Engineer: The target is a carboxymuconolactone decarboxylase family protein from Actinomycetes, possibly one domain of it. Its sequence is: MPFGGSLARRESELVILTVATERRCEYEREHHRLLGRRAGLTPAEIEGILADETVASLSPREQVLRESARVLVRTKDLDDVQWAALRRMTTEREAIELLLLVGHYDVLATTLTTLRLEPDKHR
The binder is a 67-residue minibinder, and the starting design is: SLEQVIEGLKRRYDEVYETYRRLLADAASVNGEDARAEYEIQKFALEVKLRLLGESIEMFEEIVAAQ
Where do they meet?

Analyst: Mostly along target helices. Leu100, Leu101, Leu108 and Leu112 form a greasy strip, with Tyr27, His31 and His104 among them and the charged residues Arg9, Glu92, Arg93 and Glu97 nearby. Binder helix 2 supplies most of the contacts and helix 1 adds a few. Both the structures and the changes in binding discussed here come from a computational model; none has been measured.

Engineer: The starting design is the first baseline. Take binder Ile63, near the end of helix 2, which rests against target His31. The replacement is Ile63 to Asp. Will it let the binder engage the target more strongly?

Analyst: Yes, more strongly, by prediction, so Asp63 enters the baseline. Asp63 hydrogen-bonds to target Tyr27 and His31 and still touches His31. The likely reason is polarity: Asp can hydrogen-bond to these two side chains, and Ile cannot.

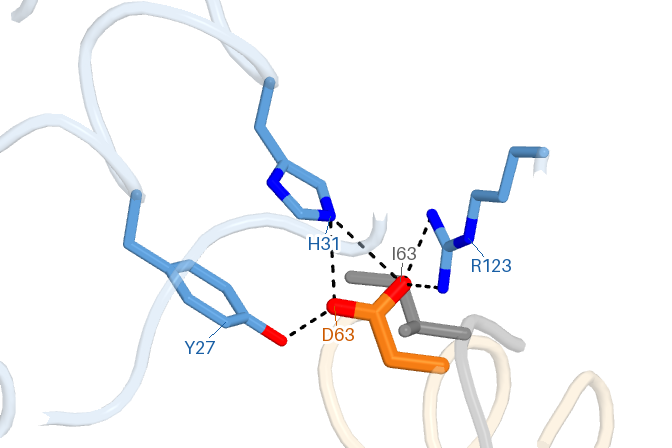
Close-up of binder Ile63 to Asp, old side chain gray and new one orange, with target residues Tyr27, His31 and Arg123 in blue. Throughout, dashed lines are the polar contacts of just the one model drawn; only those that persist from model to model count as bonds in the text.

Engineer: Next is binder Ile41, in helix 2, which sits against target Ile96. The replacement is Ile41 to Leu. Is this variant predicted to be the better binder?

Analyst: No, it is predicted comparable, and the baseline stays as it is. Leu41 still meets Ile96 and also touches Glu92. Leu and Ile are similar in size and equally nonpolar, which probably explains the small effect.

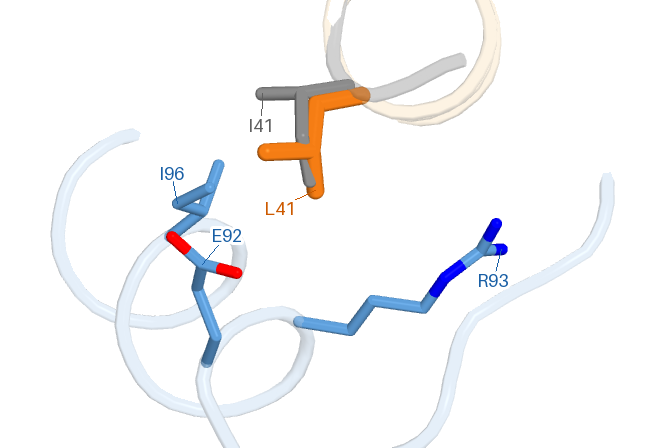
Close-up of binder Ile41 to Leu, with target residues Glu92, Arg93 and Ile96.

Engineer: Now three replacements together in helix 2: Arg51 to Asn, Leu52 to Trp and Leu53 to Asp. Arg51 forms a salt bridge with target Glu97. Leu52 lies against Leu100, Leu101 and His104, and its backbone hydrogen-bonds to His104. Leu53 also packs against His104. Does the design lose or gain affinity relative to the baseline?

Analyst: It loses a great deal of predicted affinity, so the baseline is kept. Asn51 touches Phe3 and Gly4 instead of pairing with Glu97. Trp52 keeps its backbone bond and reaches Ser12, Ile16 and Tyr105, but leaves Leu100. Asp53 hydrogen-bonds to His104. Binder Leu9 also loses target Leu108. The missing charge pair may contribute, but the three changes can't be separated.

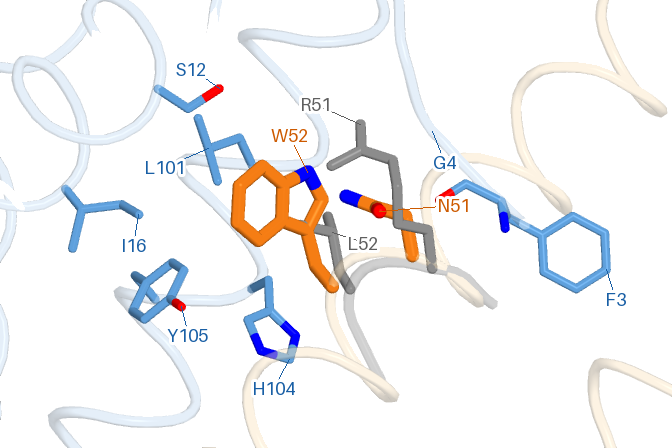
Close-up of binder Leu52 to Trp and Arg51 to Asn, with target residues Phe3, Gly4, Ser12, Ile16, Leu101, His104 and Tyr105.

Engineer: Binder Glu47, in helix 2, only grazes target Phe3. Categorise Glu47 to Gln: affinity-enhancing, affinity-reducing or affinity-neutral?

Analyst: Affinity-neutral, as predicted, and the baseline doesn't change. Gln47 makes fuller contact with Phe3. The old residue has no charged partner here, so giving up its charge probably costs little.

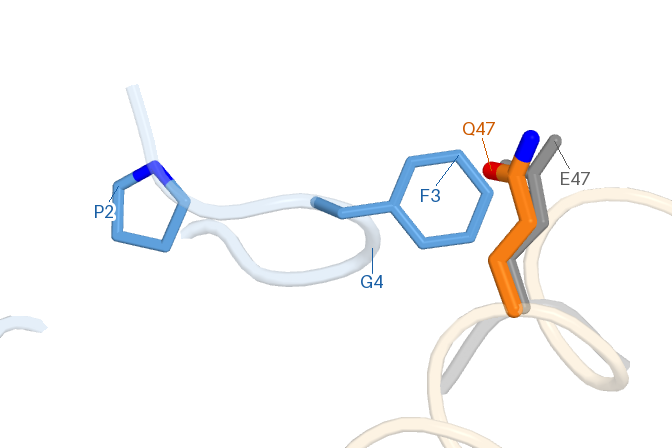
Close-up of binder Glu47 to Gln, with target residues Pro2, Phe3 and Gly4.

Engineer: Binder Glu40, also in helix 2, has a slight contact with target Arg93. Would Glu40 to Leu hurt the binder's grip on the target?

Analyst: Yes, it is predicted to weaken binding, so Glu40 remains in the baseline. Leu40 grazes Arg93 just as Glu40 does, so the contacts alone don't explain the result. One possibility is the loss of a negative charge near a positive one.

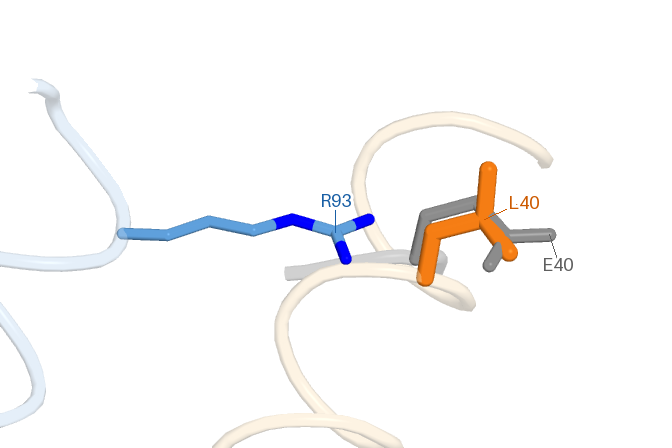
Close-up of binder Glu40 to Leu, with target residue Arg93.

Engineer: The next design combines Arg12 to Lys and Val16 to Thr in helix 1 with Met59 to Gln in helix 2. Arg12 and Val16 have no steady target contact, while Met59 rests on target His31. Will the trio let the binder engage the target more strongly?

Analyst: Yes, more strongly, according to the model, and all three replacements join the baseline. Lys12 and Thr16 still make no steady contact, and Gln59 stays on His31. Asp63 drops its contacts with His31 but keeps its hydrogen bond to Tyr27. Nothing in these contacts explains the gain, and no single replacement can be credited.

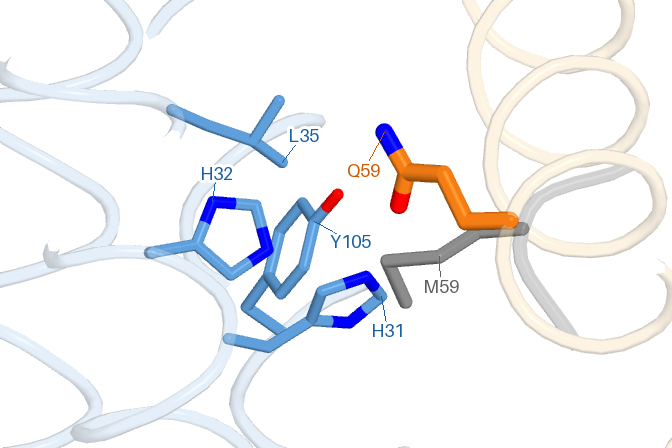
Close-up of binder Met59 to Gln, with target residues His31, His32, Leu35 and Tyr105.

Engineer: Now Tyr20 to Arg in helix 1, with Glu40 to Gln and Phe44 to Val in helix 2. Tyr20 has no steady target contact and Glu40 grazes Arg93. Phe44 packs against Arg93, Ile96 and Glu97. Is this variant predicted to be the better binder?

Analyst: No, it is predicted to be far worse, and the baseline stands. Val44 keeps only Arg93, while Arg20 and Gln40 have no steady contact. Binder Leu2 gains Tyr27, but Arg51 loses Phe3. Val is much smaller than Phe, so lost coverage at position 44 is a plausible cause, though not an isolated one.

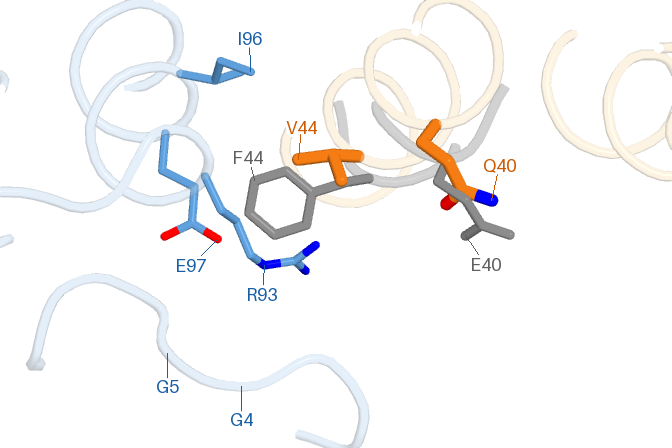
Close-up of binder Phe44 to Val and Glu40 to Gln, with target residues Gly4, Gly5, Arg93, Ile96 and Glu97.

Engineer: Another trio: Leu2 to Met in helix 1, with Glu47 to Asn and Val48 to Gly in helix 2. Leu2 brushes Tyr27, Leu112 and Leu117. Glu47 now has no steady contact. Val48 packs against Glu97 and Leu100. Does the design lose or gain affinity relative to the baseline?

Analyst: It loses affinity, and the predicted drop is large. The baseline is unchanged. Met2 settles on Tyr27 and Asn47 grazes Phe3, but Gly48 only skims Leu100. Elsewhere, Ile41 loses Ile96 and Glu55 loses its salt bridge with target Arg9. Gly has no side chain to cover Leu100, which may matter, though the replacements came together.

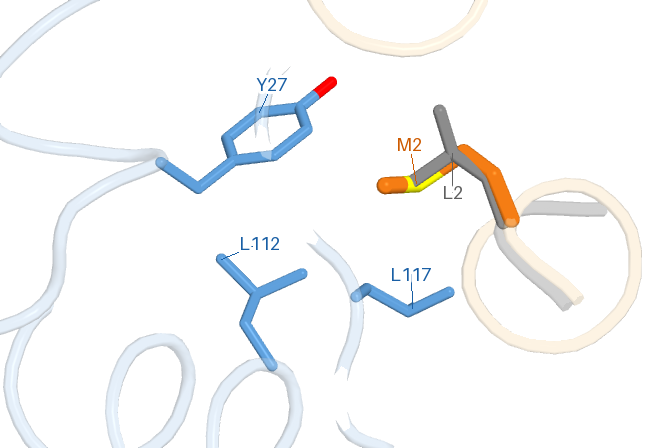
Close-up of binder Leu2 to Met, with target residues Tyr27, Leu112 and Leu117.

Engineer: Ile41 to Leu returns, this time with Leu53 to Arg. In the baseline, Ile41 packs against Ile96 and Leu53 against His104. How would you categorise the pair: affinity-enhancing, affinity-reducing or affinity-neutral?

Analyst: Strongly affinity-reducing, by prediction, so neither is carried forward. The model can't place this binder reliably, so there are no new contacts to interpret. Ile41 to Leu made little difference alone in the earlier baseline. That points suspicion at Arg53, a large charged residue replacing a nonpolar one, without proving it.

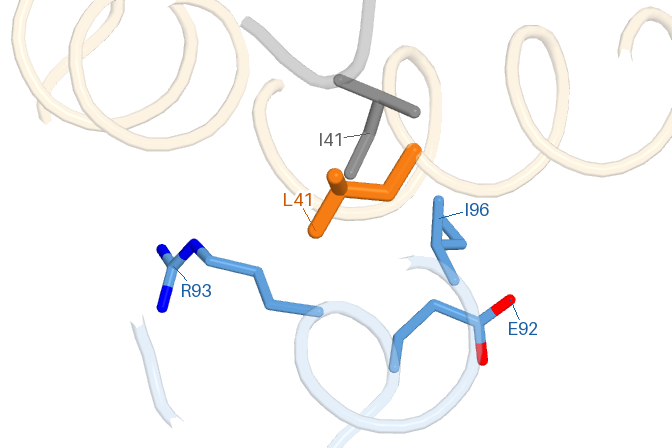
Close-up of binder Ile41 to Leu in the paired design, with target residues Glu92, Arg93 and Ile96.

Engineer: Position 41 again, with one replacement: Ile41 to His. The Ile still packs against target Ile96. Would His hurt the binder's grip on the target?

Analyst: Yes, the model expects weaker binding, and Ile41 stays in the baseline. His41 merely brushes Glu92 and no longer covers Ile96. His is more polar than Ile or Leu, so it probably suits this nonpolar neighbor less well.

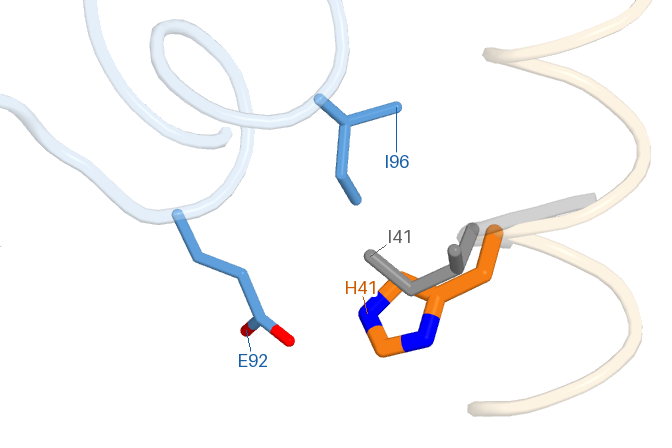
Close-up of binder Ile41 to His, with target residues Glu92 and Ile96.

Engineer: Three replacements in helix 2: Leu52 to Gln, Glu55 to Gln and Gln59 to Lys. Leu52 packs against Leu100, Leu101 and His104, with its backbone bonded to His104. Glu55 forms a salt bridge with Arg9, and Gln59 touches His31. Will they let the binder engage the target more strongly?

Analyst: No, less strongly, by prediction, and the baseline is retained. Gln52 keeps Leu101, His104 and the backbone bond but loses Leu100. Gln55 has no steady contact, and Lys59 hydrogen-bonds to His32. Asp63 regains a bond to His31, while Ile41 loses Ile96. Neutral Gln cannot form a salt bridge with Arg9, which may be part of the cost.

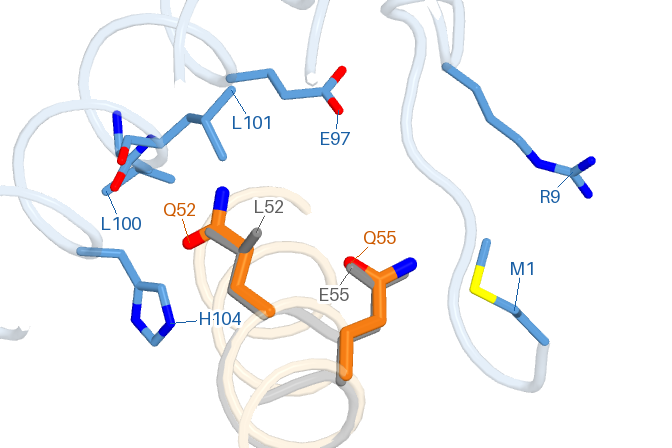
Close-up of binder Leu52 to Gln and Glu55 to Gln, with target residues Met1, Arg9, Glu97, Leu100, Leu101 and His104.

Engineer: Next, Phe44 to Gln and Val48 to Ala in helix 2, with Gln67 to Met at the tail. Phe44 covers Arg93, Ile96 and Glu97. Val48 packs against Glu97 and Leu100, and Gln67 grazes Asp120. Is this variant predicted to be the better binder?

Analyst: No, predicted much worse, so the baseline holds. The Gln44 side chain hydrogen-bonds to the backbone of Arg93 and touches Arg93 and Ile96, but not Glu97. Ala48 barely reaches Leu100, and Met67 has no steady contact. Glu55 gains Met1. Reduced nonpolar bulk at 44 and 48 may outweigh the new hydrogen bond, although the effects are not separated.

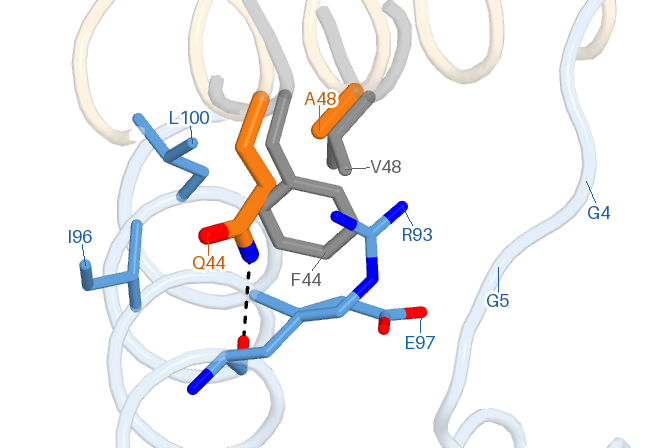
Close-up of binder Phe44 to Gln and Val48 to Ala, with target residues Gly4, Gly5, Arg93, Ile96, Glu97 and Leu100.

Engineer: Binder Leu2, near the start of helix 1, lightly touches Tyr27, Leu112 and Leu117. The replacement is Leu2 to Ile. Does it lose or gain affinity relative to the baseline?

Analyst: Neither, as far as the model can tell, and the baseline keeps Leu2. Ile2 packs more firmly on Tyr27 and Leu117, but Val5 loses Thr111 and Arg51 loses Phe3. Swapping one nonpolar side chain for another of similar size probably changes little.

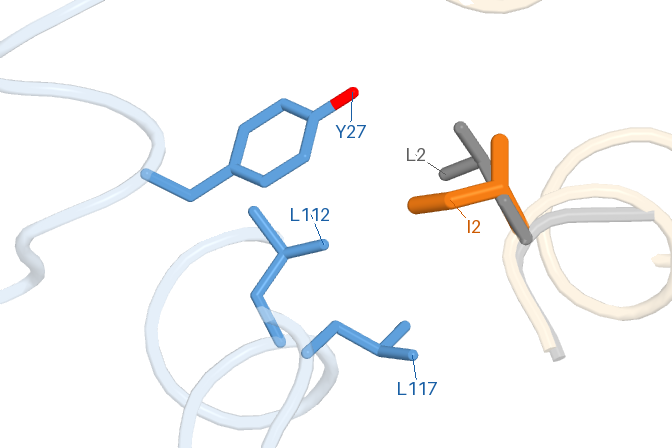
Close-up of binder Leu2 to Ile, with target residues Tyr27, Leu112 and Leu117.

Engineer: Three more in helix 2: Phe44 to Glu, Glu55 to Arg and Asp63 to His. Phe44 packs against Arg93, Ile96 and Glu97. Glu55 pairs with Arg9, and Asp63 hydrogen-bonds to Tyr27. Affinity-enhancing, affinity-reducing or affinity-neutral?

Analyst: Strongly affinity-reducing, by prediction, and the baseline doesn't move. Glu44 forms a salt bridge with Arg93 but loses Ile96 and Glu97. Arg55 makes no steady contact. His63 keeps the bond to Tyr27 and packs against it. Replacing Glu55 with a positive residue removes the attraction to Arg9, a likely but unisolated contributor.

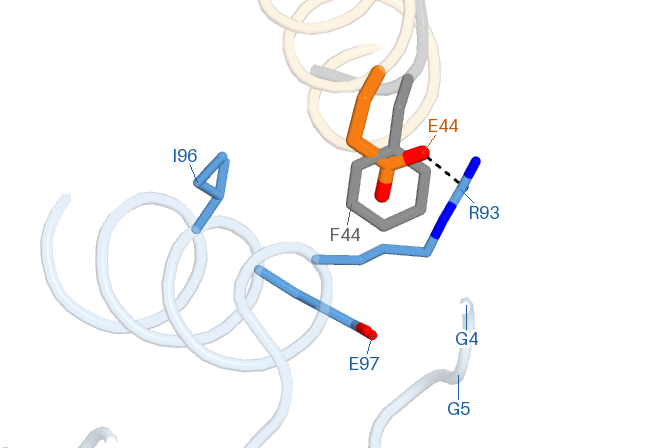
Close-up of binder Phe44 to Glu, with target residues Gly4, Gly5, Arg93, Ile96 and Glu97.

Engineer: Now a pair in helix 2: Glu47 to Arg and Leu52 to Ala. Glu47 has no steady contact. Leu52 packs against Leu100, Leu101 and His104, and its backbone bonds to His104. Would the pair hurt the binder's grip?

Analyst: Yes, severely, in the model's estimate, so neither is adopted. Arg47 just grazes Met1. Ala52 keeps the backbone bond and His104 but loses both leucines. The smaller side chain probably leaves that nonpolar patch uncovered, though Arg47 could also contribute.

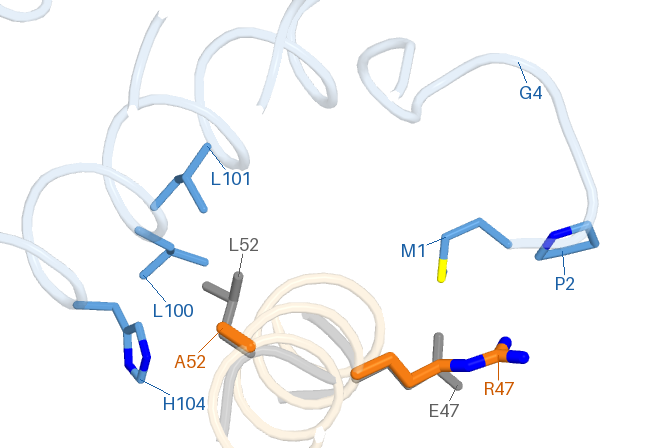
Close-up of binder Leu52 to Ala and Glu47 to Arg, with target residues Met1, Pro2, Gly4, Leu100, Leu101 and His104.

Engineer: The next design pairs Asn31 to Thr, in the loop between the helices, with Ala37 to His, early in helix 2. Neither old residue has a steady target contact. Will the pair let the binder engage the target more strongly?

Analyst: Yes, more strongly, by prediction, and both enter the baseline. His37 hydrogen-bonds to Glu92, while Thr31 still makes no steady contact. Asp63 also regains its hydrogen bond and packing with His31. A polar His beside Glu92 is a plausible source of the gain, but Thr31 arrived with it, so the credit stays open.

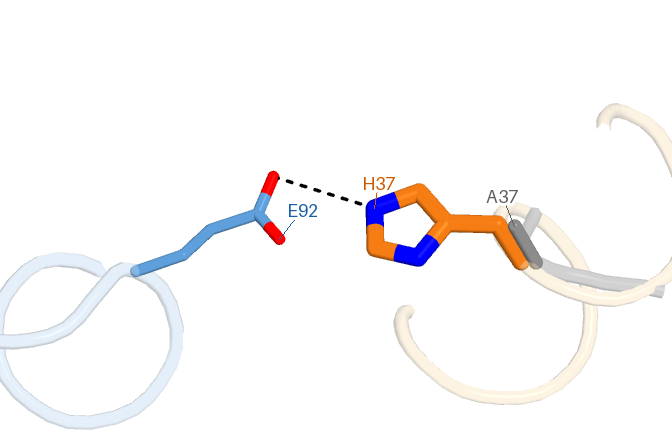
Close-up of binder Ala37 to His, with target residue Glu92.

Engineer: Another helix 2 trio: Ala45 to Thr, Glu47 to Ala and Glu55 to Trp. Ala45 grazes Leu100, Glu47 has no steady contact, and Glu55 forms its salt bridge with Arg9. Is this variant predicted to be the better binder?

Analyst: No, it is predicted far worse, and the baseline stays put. Thr45 packs against Leu100, Ala47 against Phe3, and Trp55 against Arg9, Glu13 and Ile16. Val48 loses Glu97 and Asp63 loses its packing on His31. Trp55 touches more residues but carries no charge to pair with Arg9, which may help explain the drop.

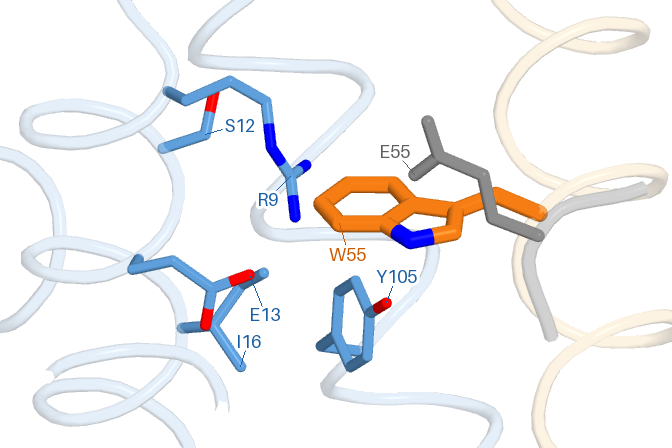
Close-up of binder Glu55 to Trp, with target residues Arg9, Ser12, Glu13, Ile16 and Tyr105.

Engineer: Which design is the overall best?

Analyst: The current baseline, with Lys12, Thr16, Thr31, His37, Gln59 and Asp63. It is predicted to bind far better than the starting design, and the model is confident of its interface. Its sequence is: SLEQVIEGLKRKYDETYETYRRLLADAASVTGEDARHEYEIQKFALEVKLRLLGESIEQFEEDVAAQ

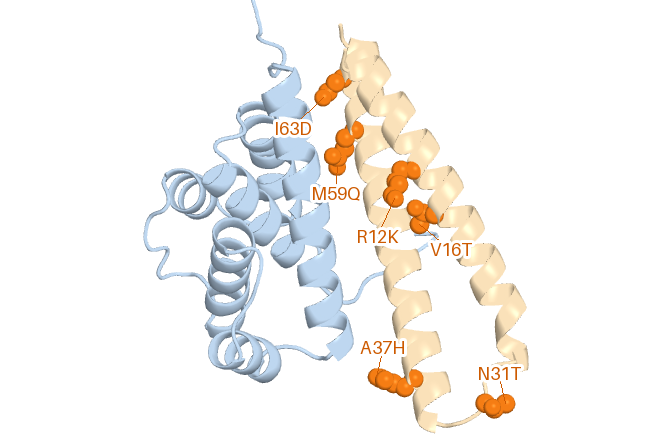
The whole final complex, target pale blue and binder pale orange, with the side chains that differ from the start as orange spheres.

Engineer: What does this target want from a binder?

Analyst: The predictions favor a nonpolar core on helix 2, flanked by well-placed polar and charged residues. Position 41 wants a nonpolar side chain against Ile96: Ile and Leu are comparable, and His is worse. Phe44, Val48 and Leu52 cover Arg93, Glu97 and the Leu100–Leu101 patch. Every design that shrinks them or makes them polar is predicted to be worse, though always alongside other changes. Leu53 looks similar, with the same doubt.

Charge matters around that core. Glu55 pairs with target Arg9, and Arg51 with Glu97. Designs that lose either pair do worse, but never through that change alone. Glu40 is best kept, since Leu there is worse by itself. At the ends of helix 2, Asp63 near Tyr27 and His31 has the clearest support, while His37 beside Glu92 is promising but was tested only with Thr31.

Positions 2 and 47 look more forgiving: Leu2 to Ile and Glu47 to Gln are each nearly neutral. What to avoid is trading a nonpolar anchor for a single new polar contact, or a charge pair for sheer size. A new contact is no guarantee of tighter predicted binding.